The target is a Rieske domain-containing protein from an unclassified Meiothermus.

Target sequence: MKRRLLLKGLLGLWAGPGAAQQPRVRVAAVSQFPEVGSYVNFSYLNRPATVIRVAKPPHITPQYLQAGPDVYLSGYLRECPHNGCEVRFHPSASTLLVCYCHGSLFRRADGRLEAGVAGEDLPGLRLELEGEDVVVVGLANPA

Starting nanobody, numbered sequentially along the chain: QVQLQESGGGLVQAGGSLRLSCAASGNTFSGYVVGWYRQAPGKEREFVAAIEPGGGTIYADSVKGRFTISRDNAKNTVYLQMNSLKPEDTAVYYCASLGYDYWGQGTQVTVSS

Predicted complex (target, then binder):
């Protein structure tokens, strides 16, 4: 084994320490998101999480997965970045995720803070398709 | 430049009603979520109610059934109707919208026993 091969192997392992340590978790089949506003709640890294079908975003970012011609998915941890309180769906507020601890209101479409004291957007998830399945492959905040 | 301004606060007896208003200048509310928050002396600011552009509403449990949030997009204004007021509703009430750090100056509500 050449000495430089070990260094190249180490650089390859450094491409994403989160990717090496972050589990892949099957969330649901794409068919479980029949319309904009469909969502699936689950646990990721023992933390509350969700994947939501959203309208076509004006700008594609890594947190969006296009899972079909008009199927766009976005994923978040459901933890308020202010204090870690669980963020929830509300049946009367179809565009928001809500933290009742201090009342921060986050947009479902992109996780952005709309109002409240959080000071940050919701943490994003990286999503992939595996066949017909939506899979979380890590946090959208790689090193 | 967008500014938010609350109005309609005052002194009221327990069981009474007040209607708060939140108006925006320099831009419109019509496409934005608007939230009401309140802060009593020595306490953290707490959530009261919010309204989506499409009219969906959220209430804190402590005010559900007594407070009603509504919007009038033609007047660029959001309202908080407060009924059956209690001394524990005494606070400065703030509206917030348009993302980070967009708060009104607050309006005082004092509910006497």

All structures and binding outcomes here are computed, not measured.

## Candidate 1: Ala96Ile

Ala96Ile enlarges a residue in the binder's CDR3 that only grazes target Ala115. In predicted binding against the starting design, the advantage goes to the start. The variant has no reliable binding pose, possibly because branched isoleucine needs more room than this site offers.

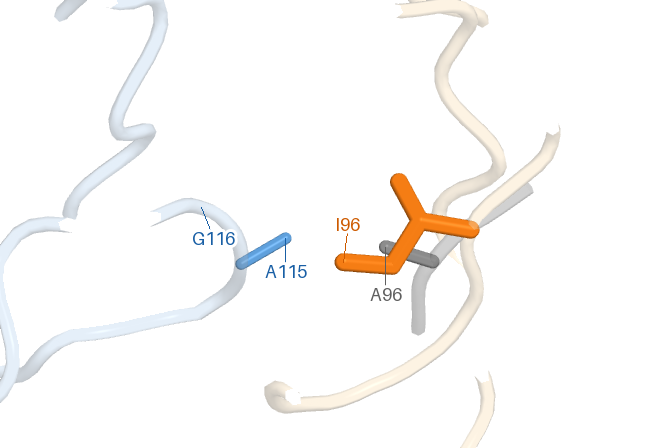
Ala96Ile near target Ala115 and Gly116, with the old side chain in gray, the new one in orange and target residues in blue. In every panel, a dashed line is a polar contact in that particular model; the text follows the consensus of the predictions, so the two can differ.

## Candidate 2: Ser97Asn/Tyr100Lys

Ser97Asn/Tyr100Lys changes two CDR3 residues. Ser97 brushes target Glu114, while Tyr100 lies against target Leu113, Gly119 and Glu120 and hydrogen-bonds to Asp121. As a variant of the starting design, this candidate is predicted to be a weaker binder. Its placement is uncertain, and this result alone cannot assign the loss to either substitution.

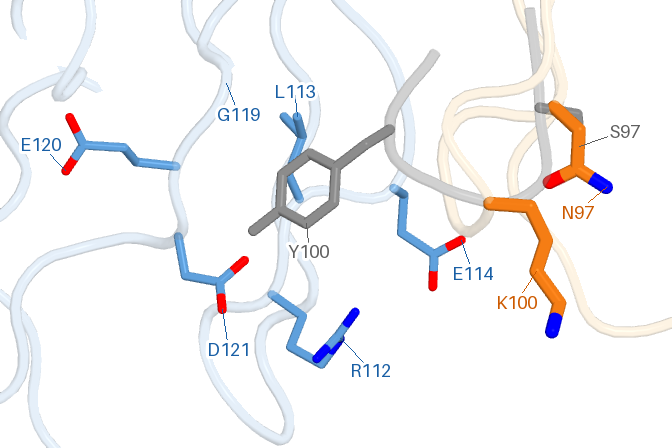
Ser97Asn/Tyr100Lys with target Leu113, Glu114, Glu120 and Asp121.

## Candidate 3: Tyr100Lys

Tyr100Lys alone replaces the tyrosine that hydrogen-bonds to target Asp121. The substitution is expected to strengthen the complex relative to the start, and it is carried forward.

Lysine keeps contact with target Leu113 and Glu120 and forms a salt bridge with Asp121. Its hydrocarbon stem and positive tip probably suit a loop that mixes nonpolar and acidic groups. The comparison also points to Ser97Asn as the liability in the previous pair.

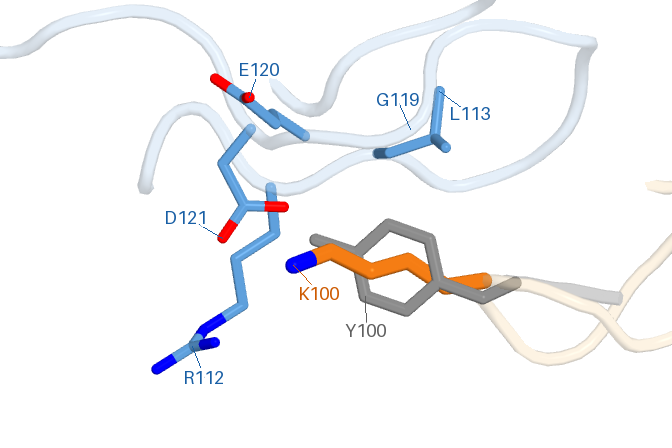
Tyr100Lys beside target Leu113, Glu120 and Asp121.

## Candidate 4: Glu52Asp

Glu52Asp shortens a CDR2 side chain. Glu52 rests against target Ala93, Thr95 and Leu96, and hydrogen-bonds to the backbone of Ser94 and Thr95 and to the Thr95 side chain. Relative to the best design so far, the substitution makes the nanobody a much poorer predicted binder. No dependable pose emerges. Since aspartate keeps the charge, the likely problem is insufficient reach to those hydrogen-bond partners.

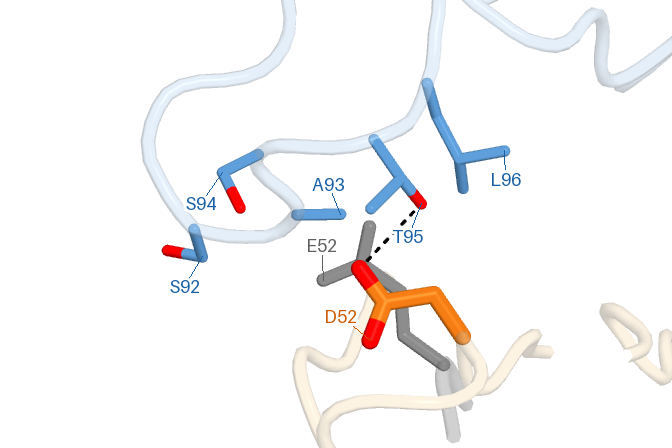
Glu52Asp beside target residues Ser92 through Leu96.

## Candidate 5: Gly56Thr

Gly56Thr adds a side chain in CDR2, where glycine makes only glancing contact with target Ser92. With this substitution, computed binding comes out far weaker than for the best design so far. The variant cannot be placed with confidence. Threonine may crowd the site or disfavor a backbone shape that glycine adopts easily.

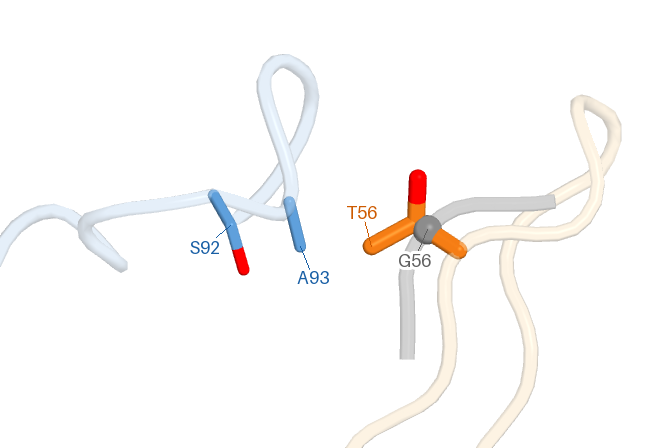
Gly56Thr near target Ser92 and Ala93.

## Candidate 6: Gly56Ala/Lys100His

Gly56Ala/Lys100His adds a methyl group near target Ser92 and replaces the lysine paired with target Asp121. Against the best design so far, the pair is at a large disadvantage in predicted binding. Its contacts are unresolved. Histidine, shorter and mostly neutral, is probably a poor salt-bridge partner, but the loss of glycine could also be responsible.

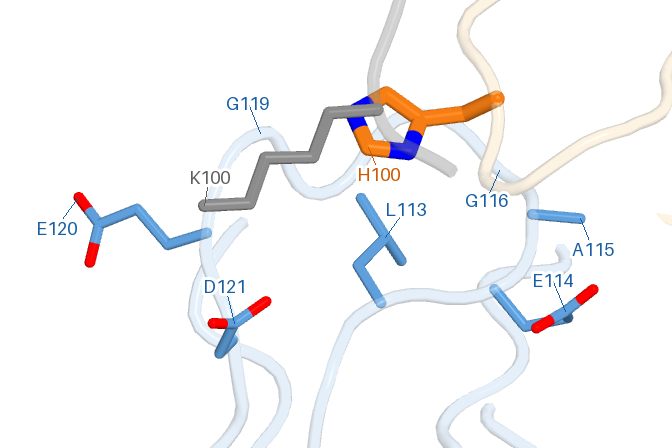
Lys100His with target Leu113, Glu120 and Asp121.

## Candidate 7: Glu52Leu

Glu52Leu puts a nonpolar residue in place of the glutamate that hydrogen-bonds to target Ser94 and Thr95. As a variant of the best design so far, it is predicted to bind far more weakly. No convincing complex results. Leucine might seem compatible with nearby target Leu96, but its side chain cannot accept hydrogen bonds, which likely matters more.

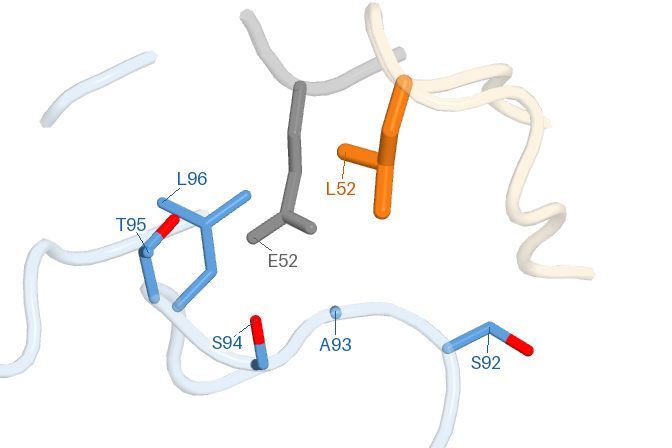
Glu52Leu beside target Ser94, Thr95 and Leu96.

## Candidate 8: Glu52Ile

Glu52Ile presents a different nonpolar shape where glutamate meets target Ala93 through Leu96. It is expected to weaken the complex greatly compared with the best design so far. The pose is again uncertain. Together, the aspartate, leucine and isoleucine variants suggest that this position needs both length and a hydrogen-bond acceptor.

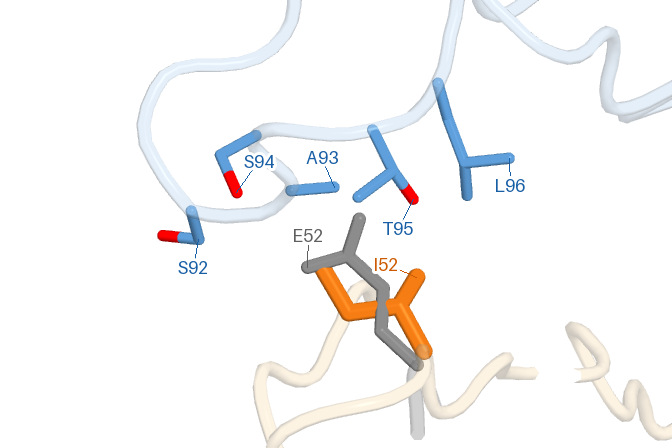
Glu52Ile with target residues Ser92 through Leu96.

## Candidate 9: Tyr32Phe

Tyr32Phe removes the hydroxyl from a CDR1 residue that just reaches target Glu114. Relative to the best design so far, it gives a roughly equivalent predicted binder and is not adopted. Phenylalanine makes no consistent contact with the target, so the hydroxyl and the original light contact seem to contribute little.

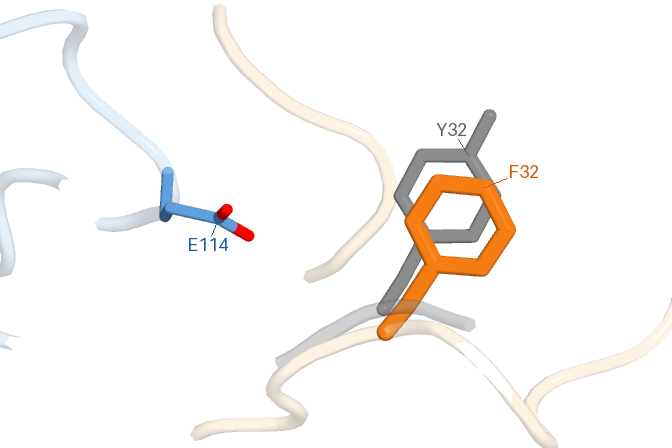
Tyr32Phe and target Glu114.

## Candidate 10: Ala96Thr/Leu98Ile

Ala96Thr/Leu98Ile alters CDR3 residues that lightly touch target Ala115 and Glu114, respectively. With this pair, modelled binding comes out far weaker than for the best design so far. There is no trustworthy pose to inspect. Both new side chains branch close to the backbone and may distort the loop. Crowding at binder position 96 would agree with Ala96Ile, although the two effects cannot be separated here.

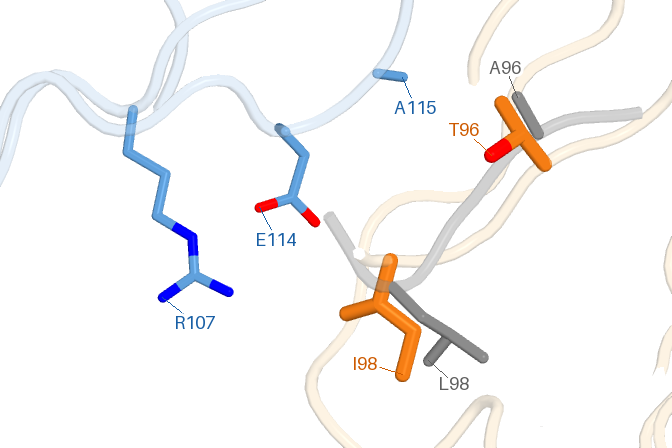
Ala96Thr/Leu98Ile with target Arg107, Glu114 and Ala115.

## Candidate 11: Val33Ala

Val33Ala trims a CDR1 side chain that sits against target Leu96 and Glu114. In predicted binding against the best design so far, a large advantage goes to the variant, and Val33Ala is retained alongside Tyr100Lys.

Alanine still meets target Leu96 but gives up the contact with Glu114. Binder Tyr32 now rests on that glutamate, and binder Leu98 forms a backbone-to-backbone hydrogen bond with it. Target Leu105 gains binder Ala50 as a partner and loses binder Phe47. The smaller residue probably lets the surrounding loops settle more snugly, showing how removing atoms at one position can create contacts elsewhere.

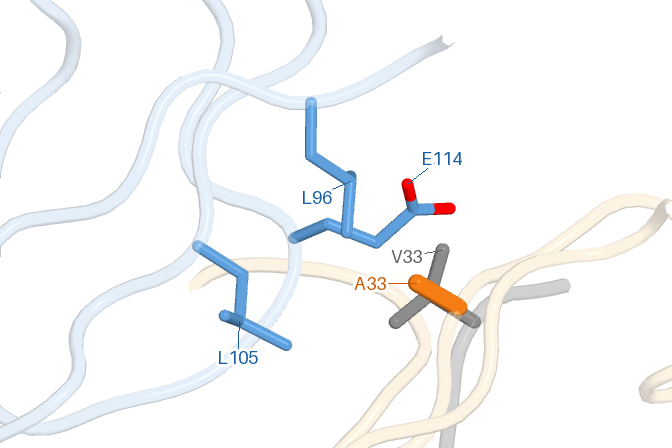
Val33Ala among target Leu96, Leu105 and Glu114.

## Candidate 12: Tyr32Leu/Lys100Leu

Tyr32Leu/Lys100Leu places leucine in both CDR1 and CDR3. In the best design so far, Tyr32 contacts target Glu114, and Lys100 lies along target Leu113 and Gly119. As a variant of that design, the pair is a much weaker predicted binder. No pose is well supported. Losing a positive charge near the target's acidic loop may contribute, but neither substitution is tested alone.

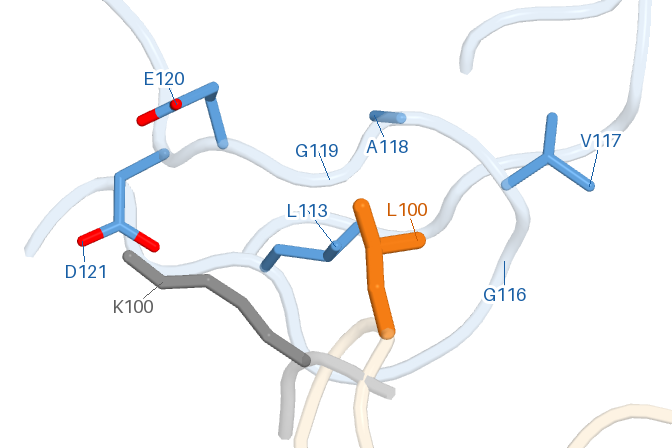
Lys100Leu near target Leu113, Gly119, Glu120 and Asp121.

## Candidate 13: Lys100Val

Lys100Val puts a short, branched residue where lysine meets target Leu113 and Gly119. It is expected to leave the complex far weaker than that of the best design so far. The variant has no clear placement. Although the salt bridge to target Asp121 is not evident in the parent model, lysine's reach and charge plausibly still matter, and valine supplies neither.

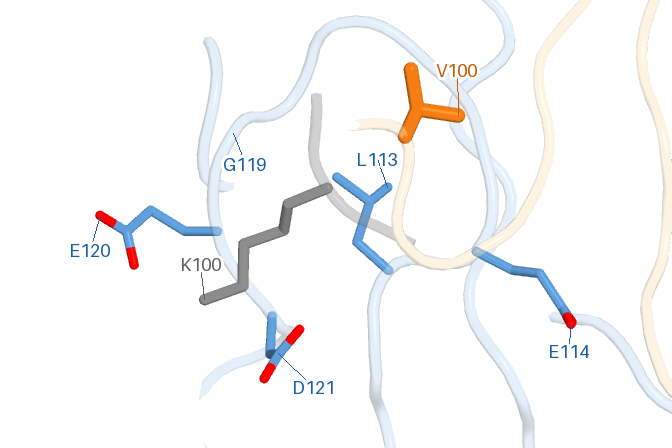
Lys100Val with target Leu113, Gly119 and Asp121.

## Candidate 14: Asp101Gly

Asp101Gly removes a CDR3 side chain that has no persistent contact with the target. Relative to the best design so far, it makes the nanobody a much poorer predicted binder. Glycine likewise makes no lasting contact, while binder Glu52 gains a hydrogen bond to target Ser94. These contacts do not explain the loss.

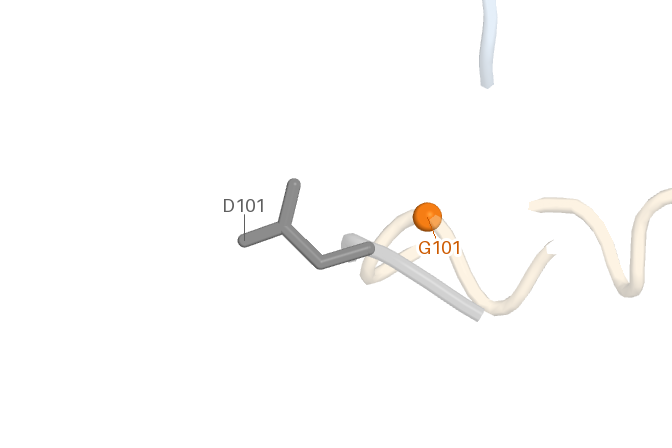
Asp101Gly, with no target residue close enough to be drawn.

## Candidate 15: Tyr32Lys/Asp101Gly

Tyr32Lys/Asp101Gly removes the same aspartate and also replaces the tyrosine resting on target Glu114. With both substitutions, computed binding comes out stronger than for the best design so far, and both are carried forward.

Lys32 lies against target Glu114, and Gly101 still has no stable target contact. Because Asp101Gly alone is unfavorable, Tyr32Lys accounts for the recovery in this background. Attraction to the glutamate is a plausible reason, although no salt bridge is modelled. Whether Lys32 would help with Asp101 still present is untested.

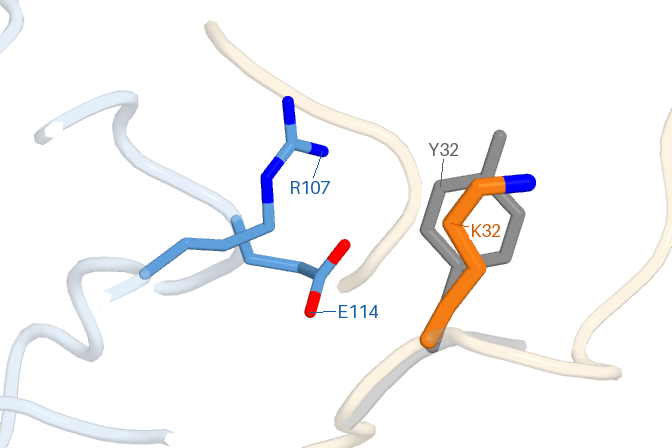
Tyr32Lys near target Arg107 and Glu114.

## Candidate 16: Gly35Asp

Gly35Asp introduces an acid at a CDR1 position that skims target Leu105 and Ala115. In predicted binding, the best design so far holds a large advantage over this candidate. The variant yields no credible pose. A carboxylate probably fits poorly beside these nonpolar residues, through its bulk or the cost of burying its charge.

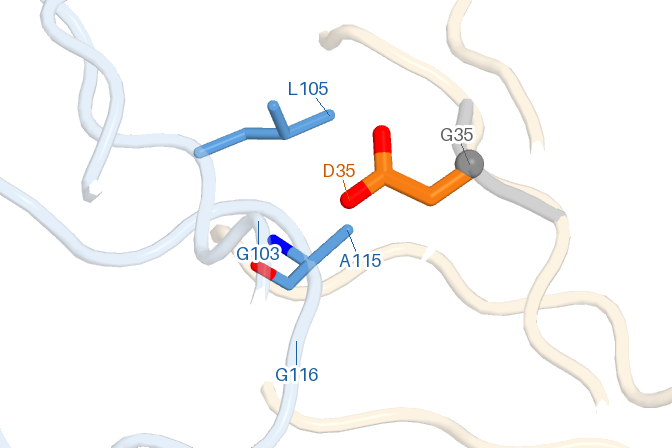
Gly35Asp with target Gly103, Leu105, Ala115 and Gly116.

## Candidate 17: Thr57Leu

Thr57Leu replaces a CDR2 residue in marginal contact with target Ser92. As a variant of the best design so far, it is predicted to be about equally effective and is not kept. Leucine's contact with that serine is just as faint, suggesting that this side chain has little role at the interface.

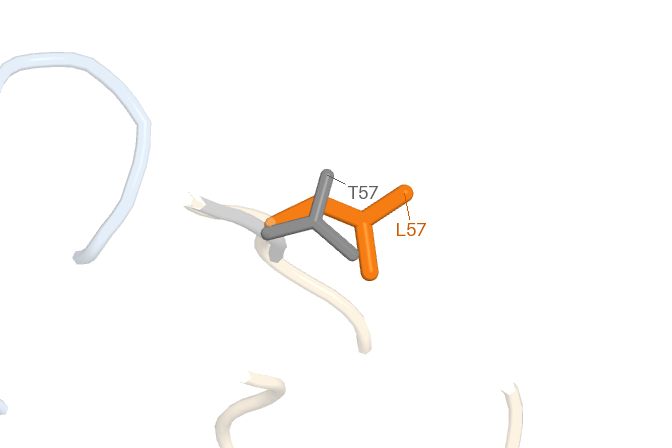
Thr57Leu, with no target residue near enough to appear.

## What the predictions favor

The best design overall carries Tyr32Lys/Val33Ala/Tyr100Lys/Asp101Gly. It is predicted to bind far better than the start, and its interface is modelled with confidence.

Final sequence: QVQLQESGGGLVQAGGSLRLSCAASGNTFSGKAVGWYRQAPGKEREFVAAIEPGGGTIYADSVKGRFTISRDNAKNTVYLQMNSLKPEDTAVYYCASLGKGYWGQGTQVTVSS

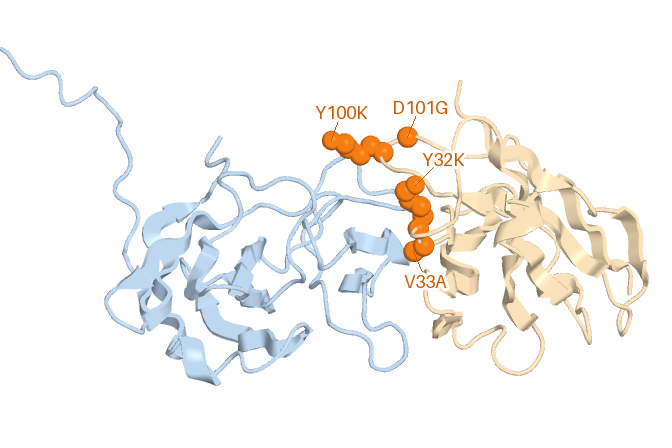
The final complex, with the target in pale blue, the binder in pale orange and side chains that differ from the start as orange spheres.

The predictions favor long, positively charged binder residues facing the target's acidic loop: Lys100 pairs with target Asp121, and Lys32, tested only alongside Gly101, meets target Glu114. They also favor a small residue at binder position 33. In the final model, the backbones of binder Ala33, Leu98 and Gly99 all hydrogen-bond to target Glu114. In CDR2, the preferred residue at position 52 is glutamate, whose carboxylate reaches target Ser94 and Thr95.

Several binder residues that were never varied also carry the modelled interface. In the framework, Tyr37 hydrogen-bonds to the backbone of target Gly103, Phe47 rests on that glycine, Glu44 hydrogen-bonds to target His102, and Trp103 covers target Gly116 and Val117. In CDR2, Ala50 meets target Leu105, and Ile58 meets target His90 and Ala93.

On the binder, the predictions argue against shorter or nonpolar residues at 52, valine at 100, aspartate at 35, added bulk at 56 or 96, Asp101Gly on its own and probably asparagine at 97. Overall, they favor small residues where the two proteins appear to approach closely, and long, charged ones where a polar partner must be reached.